# Varying a nanobody against a DUF4258 domain protein

The target was a DUF4258 domain-containing protein from a Thermoprotei archaeon.

Target sequence: MRIIYSLHALERMRQRGIDKKLVTLCIQDSDKSEEIEGVYRCIKKIDNKVIITIYKQENDKFIVITAYLSSRLHKYLG

Starting nanobody, numbered sequentially along the chain: QVQLVETGGGLVQAGGSLRLSCAASGRTFRLMAMAWFRQAPGTEREFVALILWDGSTNYADSVKGRFVISRDNDKNMAYLQMNSLKSEDTAIYYCGASRLPSRKLIRSGDGIAYWGQGTQVTVSS

The predicted pose of the binder on its target:
């Protein structure tokens, strides 16, 4: 699996304390995923939070747009 | 759109082997995770095996060590080699394809976007 990060995405992840392993886990082991016009929002529960990763798929690459954490479990998982 | 066609089903003696094939139409096969599911009469469709586009695999516990999933991206084919077959393996086998890389969503079937029509496998004692 090829996951590509822009410098902007990496900076946001650093600011939010999100490493690449956590993003990989969110993409490869999502609890929920939604797609709109080639943009995916995948969601994984970790402890009492969720990680949300927004990415595009281009050919065999997954291009991470952003990632963030939220404590609003019901909002993202239902 | 992707269409999937399973072949290779049939009648086989317990302990025997069978190879299922899944032919995919369309140009997006390299972008898809491929999976096999099966359904016995009176049961729900259950996960058997998956293979991601990087070649990594995952199996149901009931088939580990006996079944091998593989893919050929040049031929747009996925395969299920079934060895040491048991009567419990009798089912209709379905090929599925997903654009999602999540093993959890693929295993549940929720991430499968395209299904084949199925091929019958019957294992006699």
């Amino acid at each position: 699996m090829r996951i590509i990060y822009s410098l902007h995405a990496l900076e946001r992840m650093r600011q939010r304390g999100i490493d690449k392993k956590l993003v990989t886990l969110c993409i490869q082991d999502s609890d929920k995923s939604e797609e709109i016009e080639g943009v995916y929002r995948c969601i994984k529960k970790i402890d009492n939070k969720v990680i949300i990763t927004i990415y595009k798929q281009e050919n065999d690459k997954f291009i991470v747009i952003t990632a963030y954490l939220s404590s609003r479990l019901h909002k993202y998982l239902g | 759109q992707v269409q999937l066609v399973e072949t290779g089903g049939g009648l086989v003696q317990a302990g025997g082997s069978l190879r299922l094939s899944c032919a995919a139409s369309g140009r997006t096969f390299r972008l898809m995770a491929m999976a096999w599911f099966r359904q016995a009469p009176g049961t729900e469709r259950e996960f058997v095996a998956l293979i991601l586009w990087d070649g990594s695999t995952n199996y149901a516990d009931s088939v580990k060590g006996r079944f091998v999933i593989s893919r050929d991206n040049d031929k747009n084919m996925a395969y299920l080699q079934m060895n040491s077959l048991k009567s419990e393996d009798t089912a209709i086998y379905y090929c599925g394809a997903s654009r999602l890389p999540s093993r959890k969503l693929i295993r549940s079937g929720d991430g499968i976007a395209y299904w084949g029509q199925g091929t019958q496998v019957t294992v006699s004692s």

All structures and binding effects described here were predicted by computation, and none was measured.

## Trial 1: Leu31→Tyr, Trp53→Glu, Asp54→Phe

The starting nanobody served as the baseline. Its CDR1 residue Leu31 lay against the target's Asn59, while in CDR2, Trp53 rested on the target's Phe62 and Asp54 hydrogen-bonded to the backbone of Met1. With all three replaced, the modelled interface deteriorated, and the variant could not be placed reliably. Losing an aromatic contact and a hydrogen bond may have contributed, but no single change could be blamed.

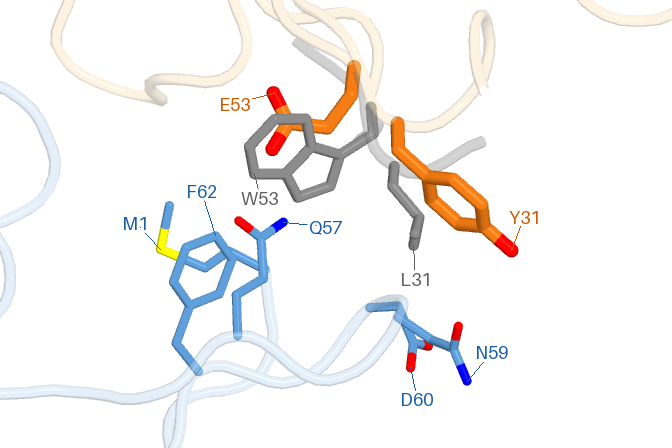
Leu31→Tyr and Trp53→Glu near the target's Met1, Asn59 and Phe62, with old side chains gray, new ones orange and target residues blue. Dashes in these pictures mark polar contacts in a single prediction; the text counts only contacts that most of the models share.

## Trial 2: Leu100→Gly

Leu100, in the nanobody's CDR3, packed against the target's Ser33 and Tyr40. Removing its side chain was computed to be unfavorable, and no dependable binding mode emerged. Glycine probably left the tyrosine ring uncovered and made the loop more flexible.

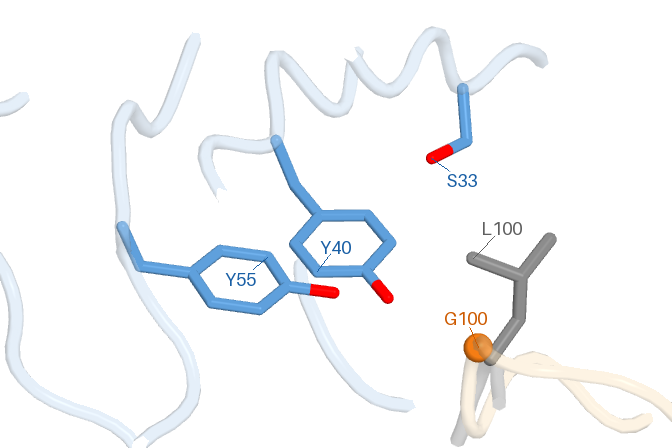
Leu100→Gly beside the target's Ser33, Tyr40 and Tyr55.

## Trial 3: Leu31→Pro, Ser102→Asn, Leu105→Tyr

Alongside Leu31, which met the target's Asn59, two CDR3 residues changed. Ser102 had touched the target's Asp29 and hydrogen-bonded to the backbone of Ser30, and Leu105 had covered Ser30, Lys32 and Ser33. The modelled interface deteriorated, leaving the binding geometry uncertain. Proline may have distorted CDR1, or the larger side chains may have crowded CDR3.

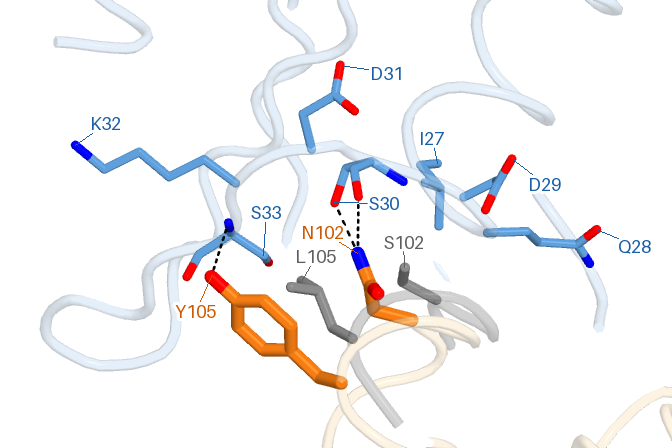
Ser102→Asn and Leu105→Tyr along the target's Ile27 to Ser33.

## Trial 4: Leu31→Lys, Arg99→Leu, Arg103→Lys

The nanobody's Leu31 contacted the target's Asn59. In CDR3, Arg99 grazed the target's Tyr40 and Gln57, and Arg103 shared a backbone-to-backbone hydrogen bond with Gln28. Replacing them together was computed to be unfavorable. With no trustworthy complex to inspect, the cause stayed open.

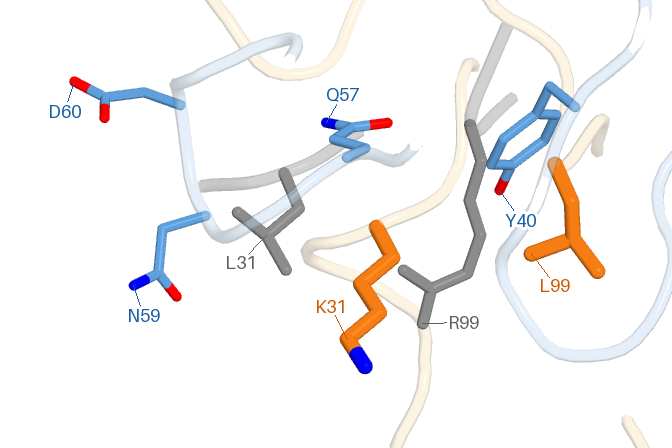
Leu31→Lys and Arg99→Leu near the target's Tyr40, Gln57, Asn59 and Asp60.

## Trial 5: Arg103→Tyr

Here Arg103, which held the target's Gln28 through its backbone, changed alone. The modelled interface deteriorated, and the nanobody found no convincing position. Tyrosine can make the same backbone bond, so the contacts did not explain the loss.

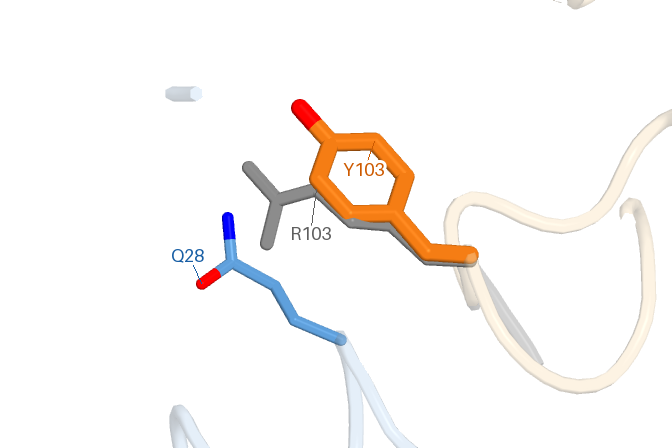
Arg103→Tyr next to the target's Gln28.

## Trial 6: Leu31→Tyr, Pro101→Lys, Lys104→His

Leu31 sat on the target's Asn59. In CDR3, Pro101 nestled against the target's Met1, Ile27 and Phe62, while Lys104 formed salt bridges with Asp29 and Asp31 despite the target's positive Lys44 nearby. The combination was computed to be unfavorable and gave no reliable placement. Lysine plausibly suited the hydrophobic patch poorly, and a mostly neutral histidine would pair weakly with aspartates, though neither change was tested alone.

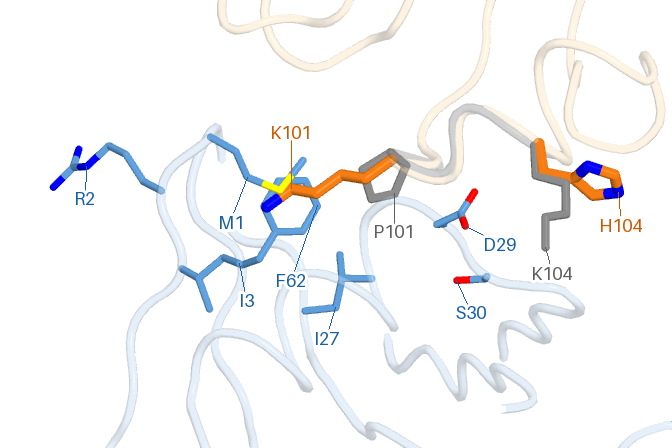
Pro101→Lys and Lys104→His, laid onto the baseline's pose, near the target's Met1, Ile27, Asp29 and Phe62.

## Trial 7: Leu31→Ile

The nanobody's Leu31, lying on the target's Asn59, was exchanged for its isomer. The modelled interface was essentially unchanged, so the starting design remained the baseline. Isoleucine met the same asparagine, suggesting that either shape served in this arrangement.

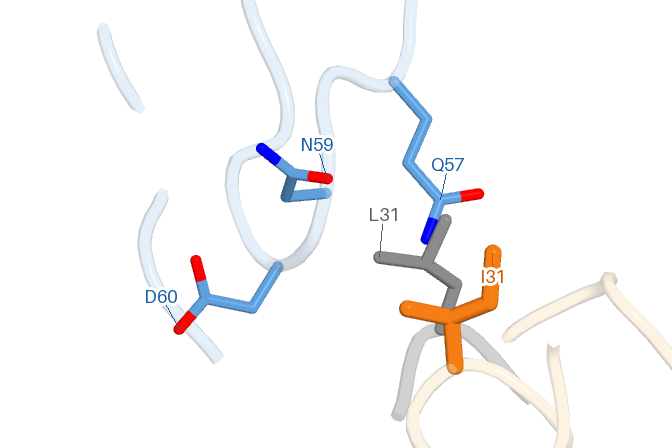
Leu31→Ile beside the target's Gln57, Asn59 and Asp60.

## Trial 8: Leu31→Ile, Ala33→Gly, Leu100→Phe

Leu31 touched the target's Asn59, and Leu100 its Ser33 and Tyr40, while the nanobody's Ala33, in CDR1, had no consistent partner. The modelled interface improved, and all three changes entered the baseline.

Ile31 now lay against the target's Gln57, Asp60 and Phe62, and Phe100 extended the old contacts to Glu34 and Glu35. The nanobody's Arg30 reached the target's Asp60, and its Leu52 and Trp53 reached Gln28. Some contacts disappeared, including the bond from Asp54 to the target's Met1. These scattered shifts suggested that the nanobody had reseated itself. Gly33 made no steady contact but might have allowed the loops to settle differently; its share could not be separated from the others.

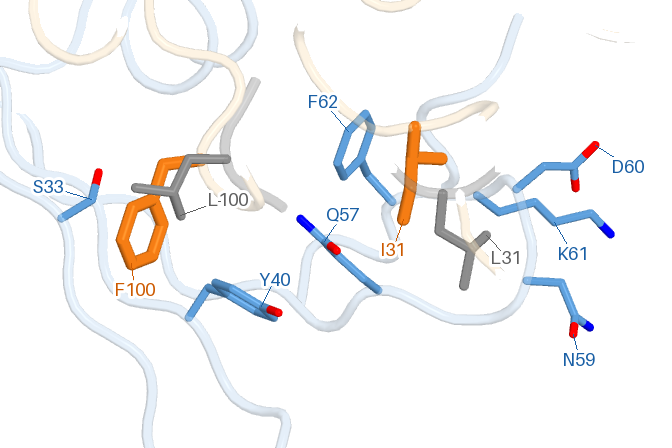
Leu100→Phe and Leu31→Ile near the target's Ser33, Tyr40, Gln57, Asp60 and Phe62.

## Trial 9: Arg99→Phe

In the new baseline, Arg99 formed a salt bridge with the target's Glu35 and a backbone hydrogen bond to Gln57. Phenylalanine was computed to be strongly unfavorable, with no credible docking arrangement. A rigid, uncharged ring probably fitted these polar surroundings badly.

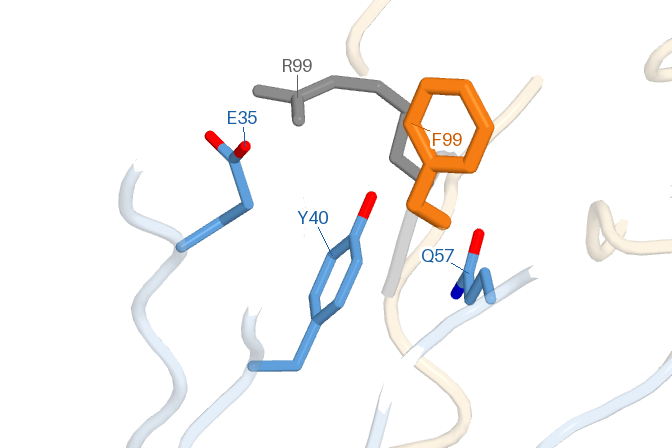
Arg99→Phe, laid onto the baseline's pose, near the target's Glu35, Tyr40 and Gln57.

## Trial 10: Arg103→Leu

Besides its backbone bond, Arg103 now packed against the target's Gln28 and formed a salt bridge with Asp29. With leucine there, the modelled interface deteriorated sharply and the placement became unreliable. Leucine lacks both the reach and the polar tip of arginine, and either could have mattered.

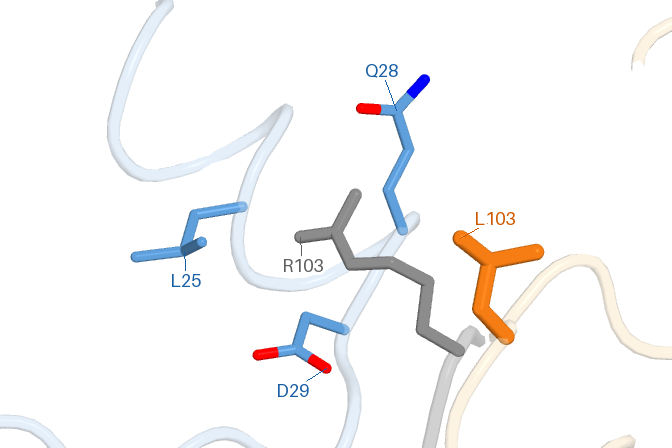
Arg103→Leu near the target's Leu25, Gln28 and Asp29.

## Trial 11: Arg103→Ser

The same arginine, spanning the target's Gln28 and Asp29, gave way to a small polar residue. This was computed to be highly unfavorable, again without a well-defined complex. A short hydroxyl-bearing side chain apparently could not stand in for the long arginine.

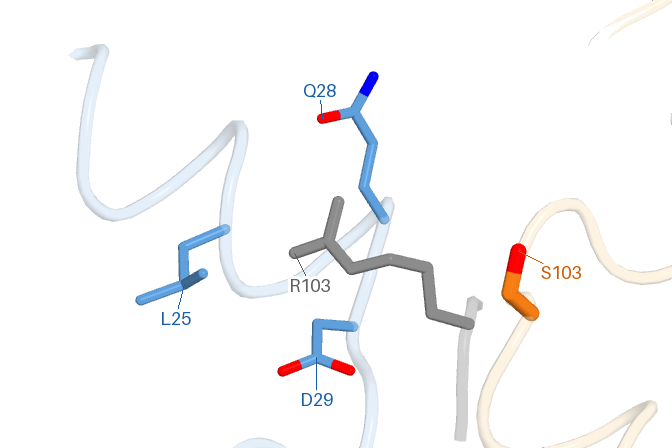
Arg103→Ser near the target's Leu25, Gln28 and Asp29.

## Trial 12: Phe100→Ile

The nanobody's Phe100 spread across the target's Ser33, Glu34, Glu35 and Tyr40. On changing it to isoleucine, the modelled interface improved, and Ile100 joined the baseline.

Isoleucine touched only the target's Ser33 and Tyr40. Arg99 also lost its salt bridge to the target's Glu35, and Ser102 a hydrogen bond to Ser30. A compact hydrophobic side chain may have fitted the tyrosine better, and its branching may have steadied the loop. Broader contact was evidently no guarantee of a better prediction.

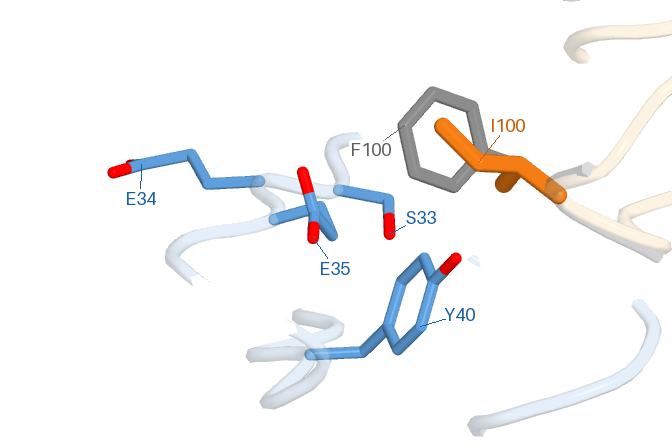
Phe100→Ile beside the target's Ser33, Glu34, Glu35 and Tyr40.

## Trial 13: Arg103→Lys

Arg103 kept its backbone bond to the target's Gln28 and leaned on both Gln28 and Asp29. Lysine preserved the charge, and the modelled interface deteriorated severely. The backbone bond survived but the packing did not, and the nanobody's Trp53 moved from the target's Arg2 to Met1. Positive charge alone seemed insufficient, pointing to arginine's length and flat guanidinium group.

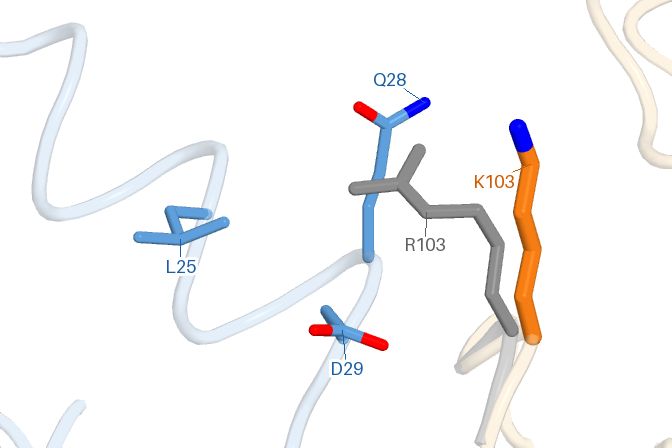
Arg103→Lys near the target's Leu25, Gln28 and Asp29.

## Trial 14: Ser56→His

Ser56, in CDR2, only brushed the target's Gln28. Histidine there was computed to be very unfavorable. It made the same marginal contact, while the nanobody's Trp53 again traded the target's Arg2 for Met1. The larger ring may have nudged CDR2, but the local contacts did not account for so large a loss.

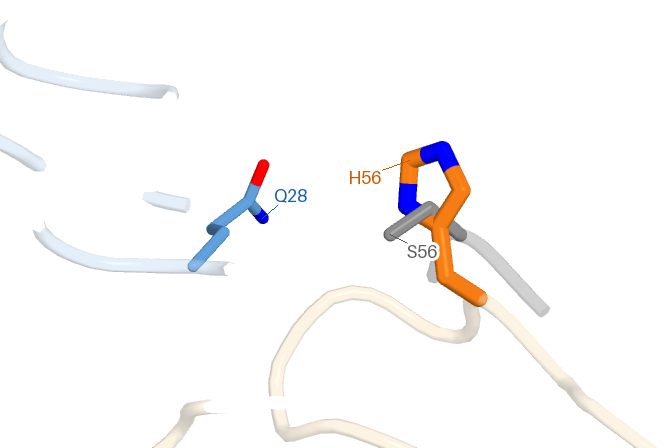
Ser56→His next to the target's Gln28.

## Trial 15: Ile100→Glu

The nanobody's Ile100, resting on the target's Ser33 and Tyr40, was replaced with an acidic residue. The modelled interface deteriorated. Glutamate kept both contacts and hydrogen-bonded to the target's Ser33, while Arg99 and Ser102 gained hydrogen bonds to its Tyr40 and Ser30. These probably did not repay the cost of partly burying a negative charge near the target's Glu34 and Glu35.

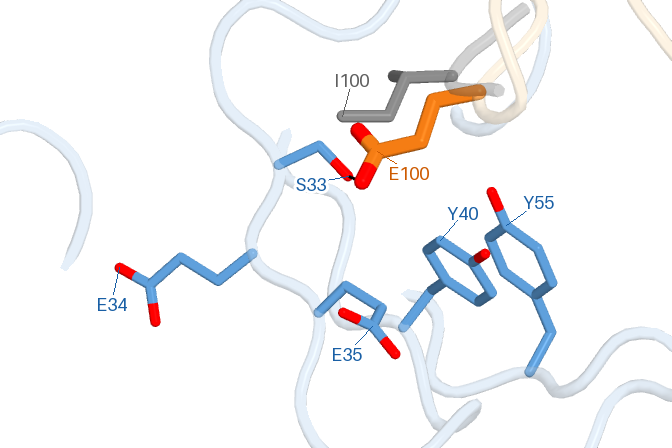
Ile100→Glu among the target's Ser33, Glu34, Glu35, Tyr40 and Tyr55.

## Trial 16: Arg103→Leu

Leucine was tried again, now with Ile100 present and Arg103 lying on the target's Gln28 and Asp29. The change was computed to be markedly unfavorable. Only the backbone bond to Gln28 remained at this position. The nanobody's Arg30 and Ile31 left the target's Asp60, Ile31 met Asn59, and Asp54 regained its bond to Met1. This resembled the starting arrangement, hinting that arginine helped hold the newer one.

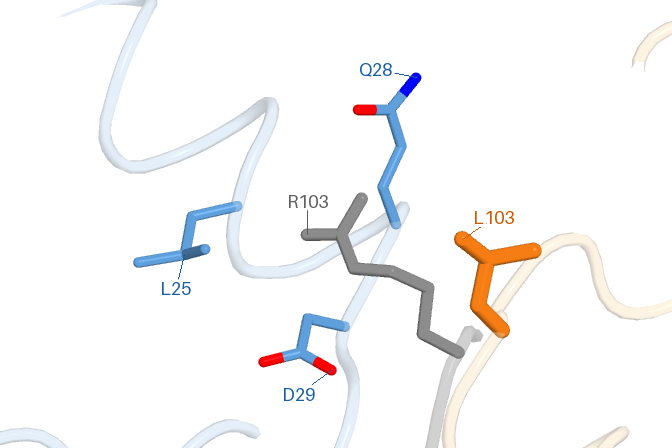
Arg103→Leu near the target's Leu25, Gln28 and Asp29.

## Trial 17: Leu105→Met

Leu105, in CDR3, packed against the target's Lys32. With methionine, the modelled interface deteriorated. The new side chain left the lysine and merely skimmed the target's Ser30 and Ser33, while Ser102 exchanged packing on Ser30 for a hydrogen bond. Branched leucine probably sat more securely than flexible methionine against the hydrocarbon part of the lysine.

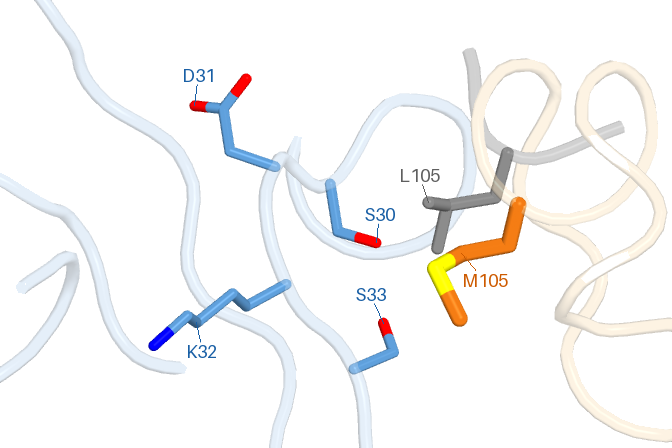
Leu105→Met along the target's Ser30 to Ser33.

## Trial 18: Ile31→Leu

Ile31 touched the target's Gln57, Asp60 and Phe62. Restoring the original leucine was computed to be favorable, and this variant became the baseline.

Leu31 kept those partners and added the target's Lys61. Ser102 recovered its hydrogen bond to the target's Ser30, and Lys104 shifted its packing from Asp29 to Asp31. Leucine branches farther from the backbone, which may have suited this site. The isomers had been equivalent in trial 7, so the preference seemed to depend on how the nanobody sat.

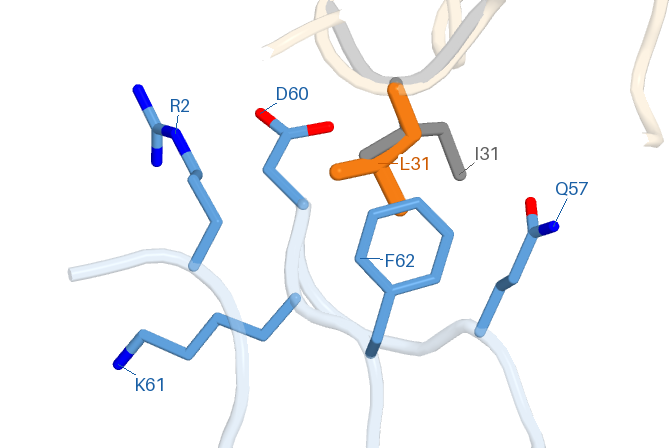
Ile31→Leu beside the target's Gln57, Asp60, Lys61 and Phe62.

## Trial 19: Arg27→Lys, Leu31→Tyr, Leu105→Tyr

In CDR1, Arg27 grazed the target's Asp60, and Leu31 lay against Gln57 and Asp60 to Phe62. Leu105 covered the target's Asp31 and Lys32. With all three changed, the modelled interface deteriorated greatly, and the baseline stood.

Lys27 found no stable partner. Tyr31 lost the target's Lys61 but reached Met1 and Glu58 and bonded to the backbone of Asn59, while Tyr105 bonded to the backbone of Ser33. Trp53 once more slid from the target's Arg2 to Met1. The bulky rings may have displaced the nanobody, although no individual change was isolated.

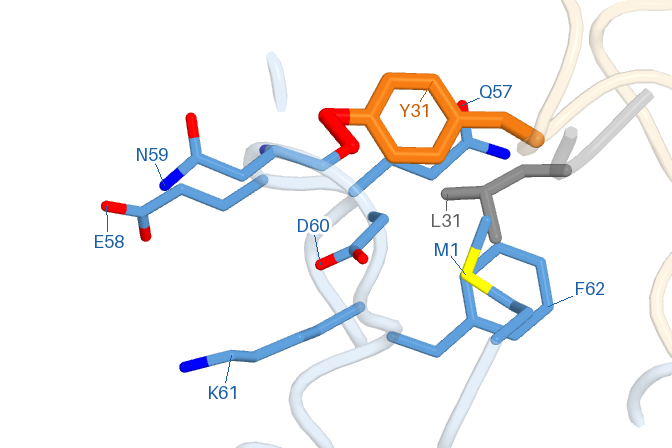
Leu31→Tyr near the target's Met1 and Gln57 to Phe62.

## The resulting design

The best design came from trial 18. It differed from the start only by Ala33→Gly and Leu100→Ile, yet its modelled interface was greatly improved and confidently predicted.

Final nanobody: QVQLVETGGGLVQAGGSLRLSCAASGRTFRLMGMAWFRQAPGTEREFVALILWDGSTNYADSVKGRFVISRDNDKNMAYLQMNSLKSEDTAIYYCGASRIPSRKLIRSGDGIAYWGQGTQVTVSS

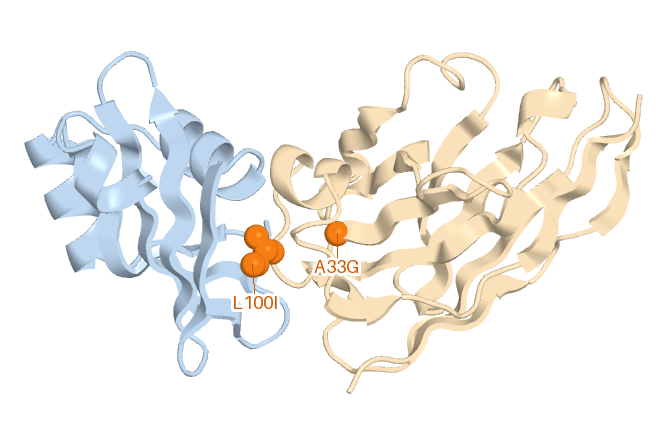
The final complex, with the target pale blue, the nanobody pale orange and the side chains that differ from the start as orange spheres.

## What the predictions favored for this target

The predictions favored a CDR3 laid along the target's Gln28 to Ser33. Position 100 suited a compact hydrophobic residue against the target's Ser33 and Tyr40. Position 103 called for arginine on the target's Gln28, and every substitute fared worse. Arginine was also preferred to phenylalanine at 99, and leucine to methionine at 105, against the target's Lys32. Pro101 on the target's Phe62, Ser102 bonded to Ser30 and Lys104 paired with Asp31 completed the loop, though these were only changed in combinations.

In CDR1, the predictions favored leucine at 31 against the target's Gln57 and Asp60 to Phe62, with the nanobody's Arg30 forming a salt bridge to Asp60. Gly33 accompanied the gains but was never tested alone. In CDR2, Trp53 covered the target's Arg2, Ile3, Ile27, Gln28 and Phe62, while Leu52 and Asp54 also engaged Gln28.

The predictions argued against glycine or a negative charge at 100, histidine at 56, and combinations placing tyrosine at 31 or 105. Extra hydrogen bonds did not rescue such designs when they formed; side chains of the appropriate size and shape appeared to matter more.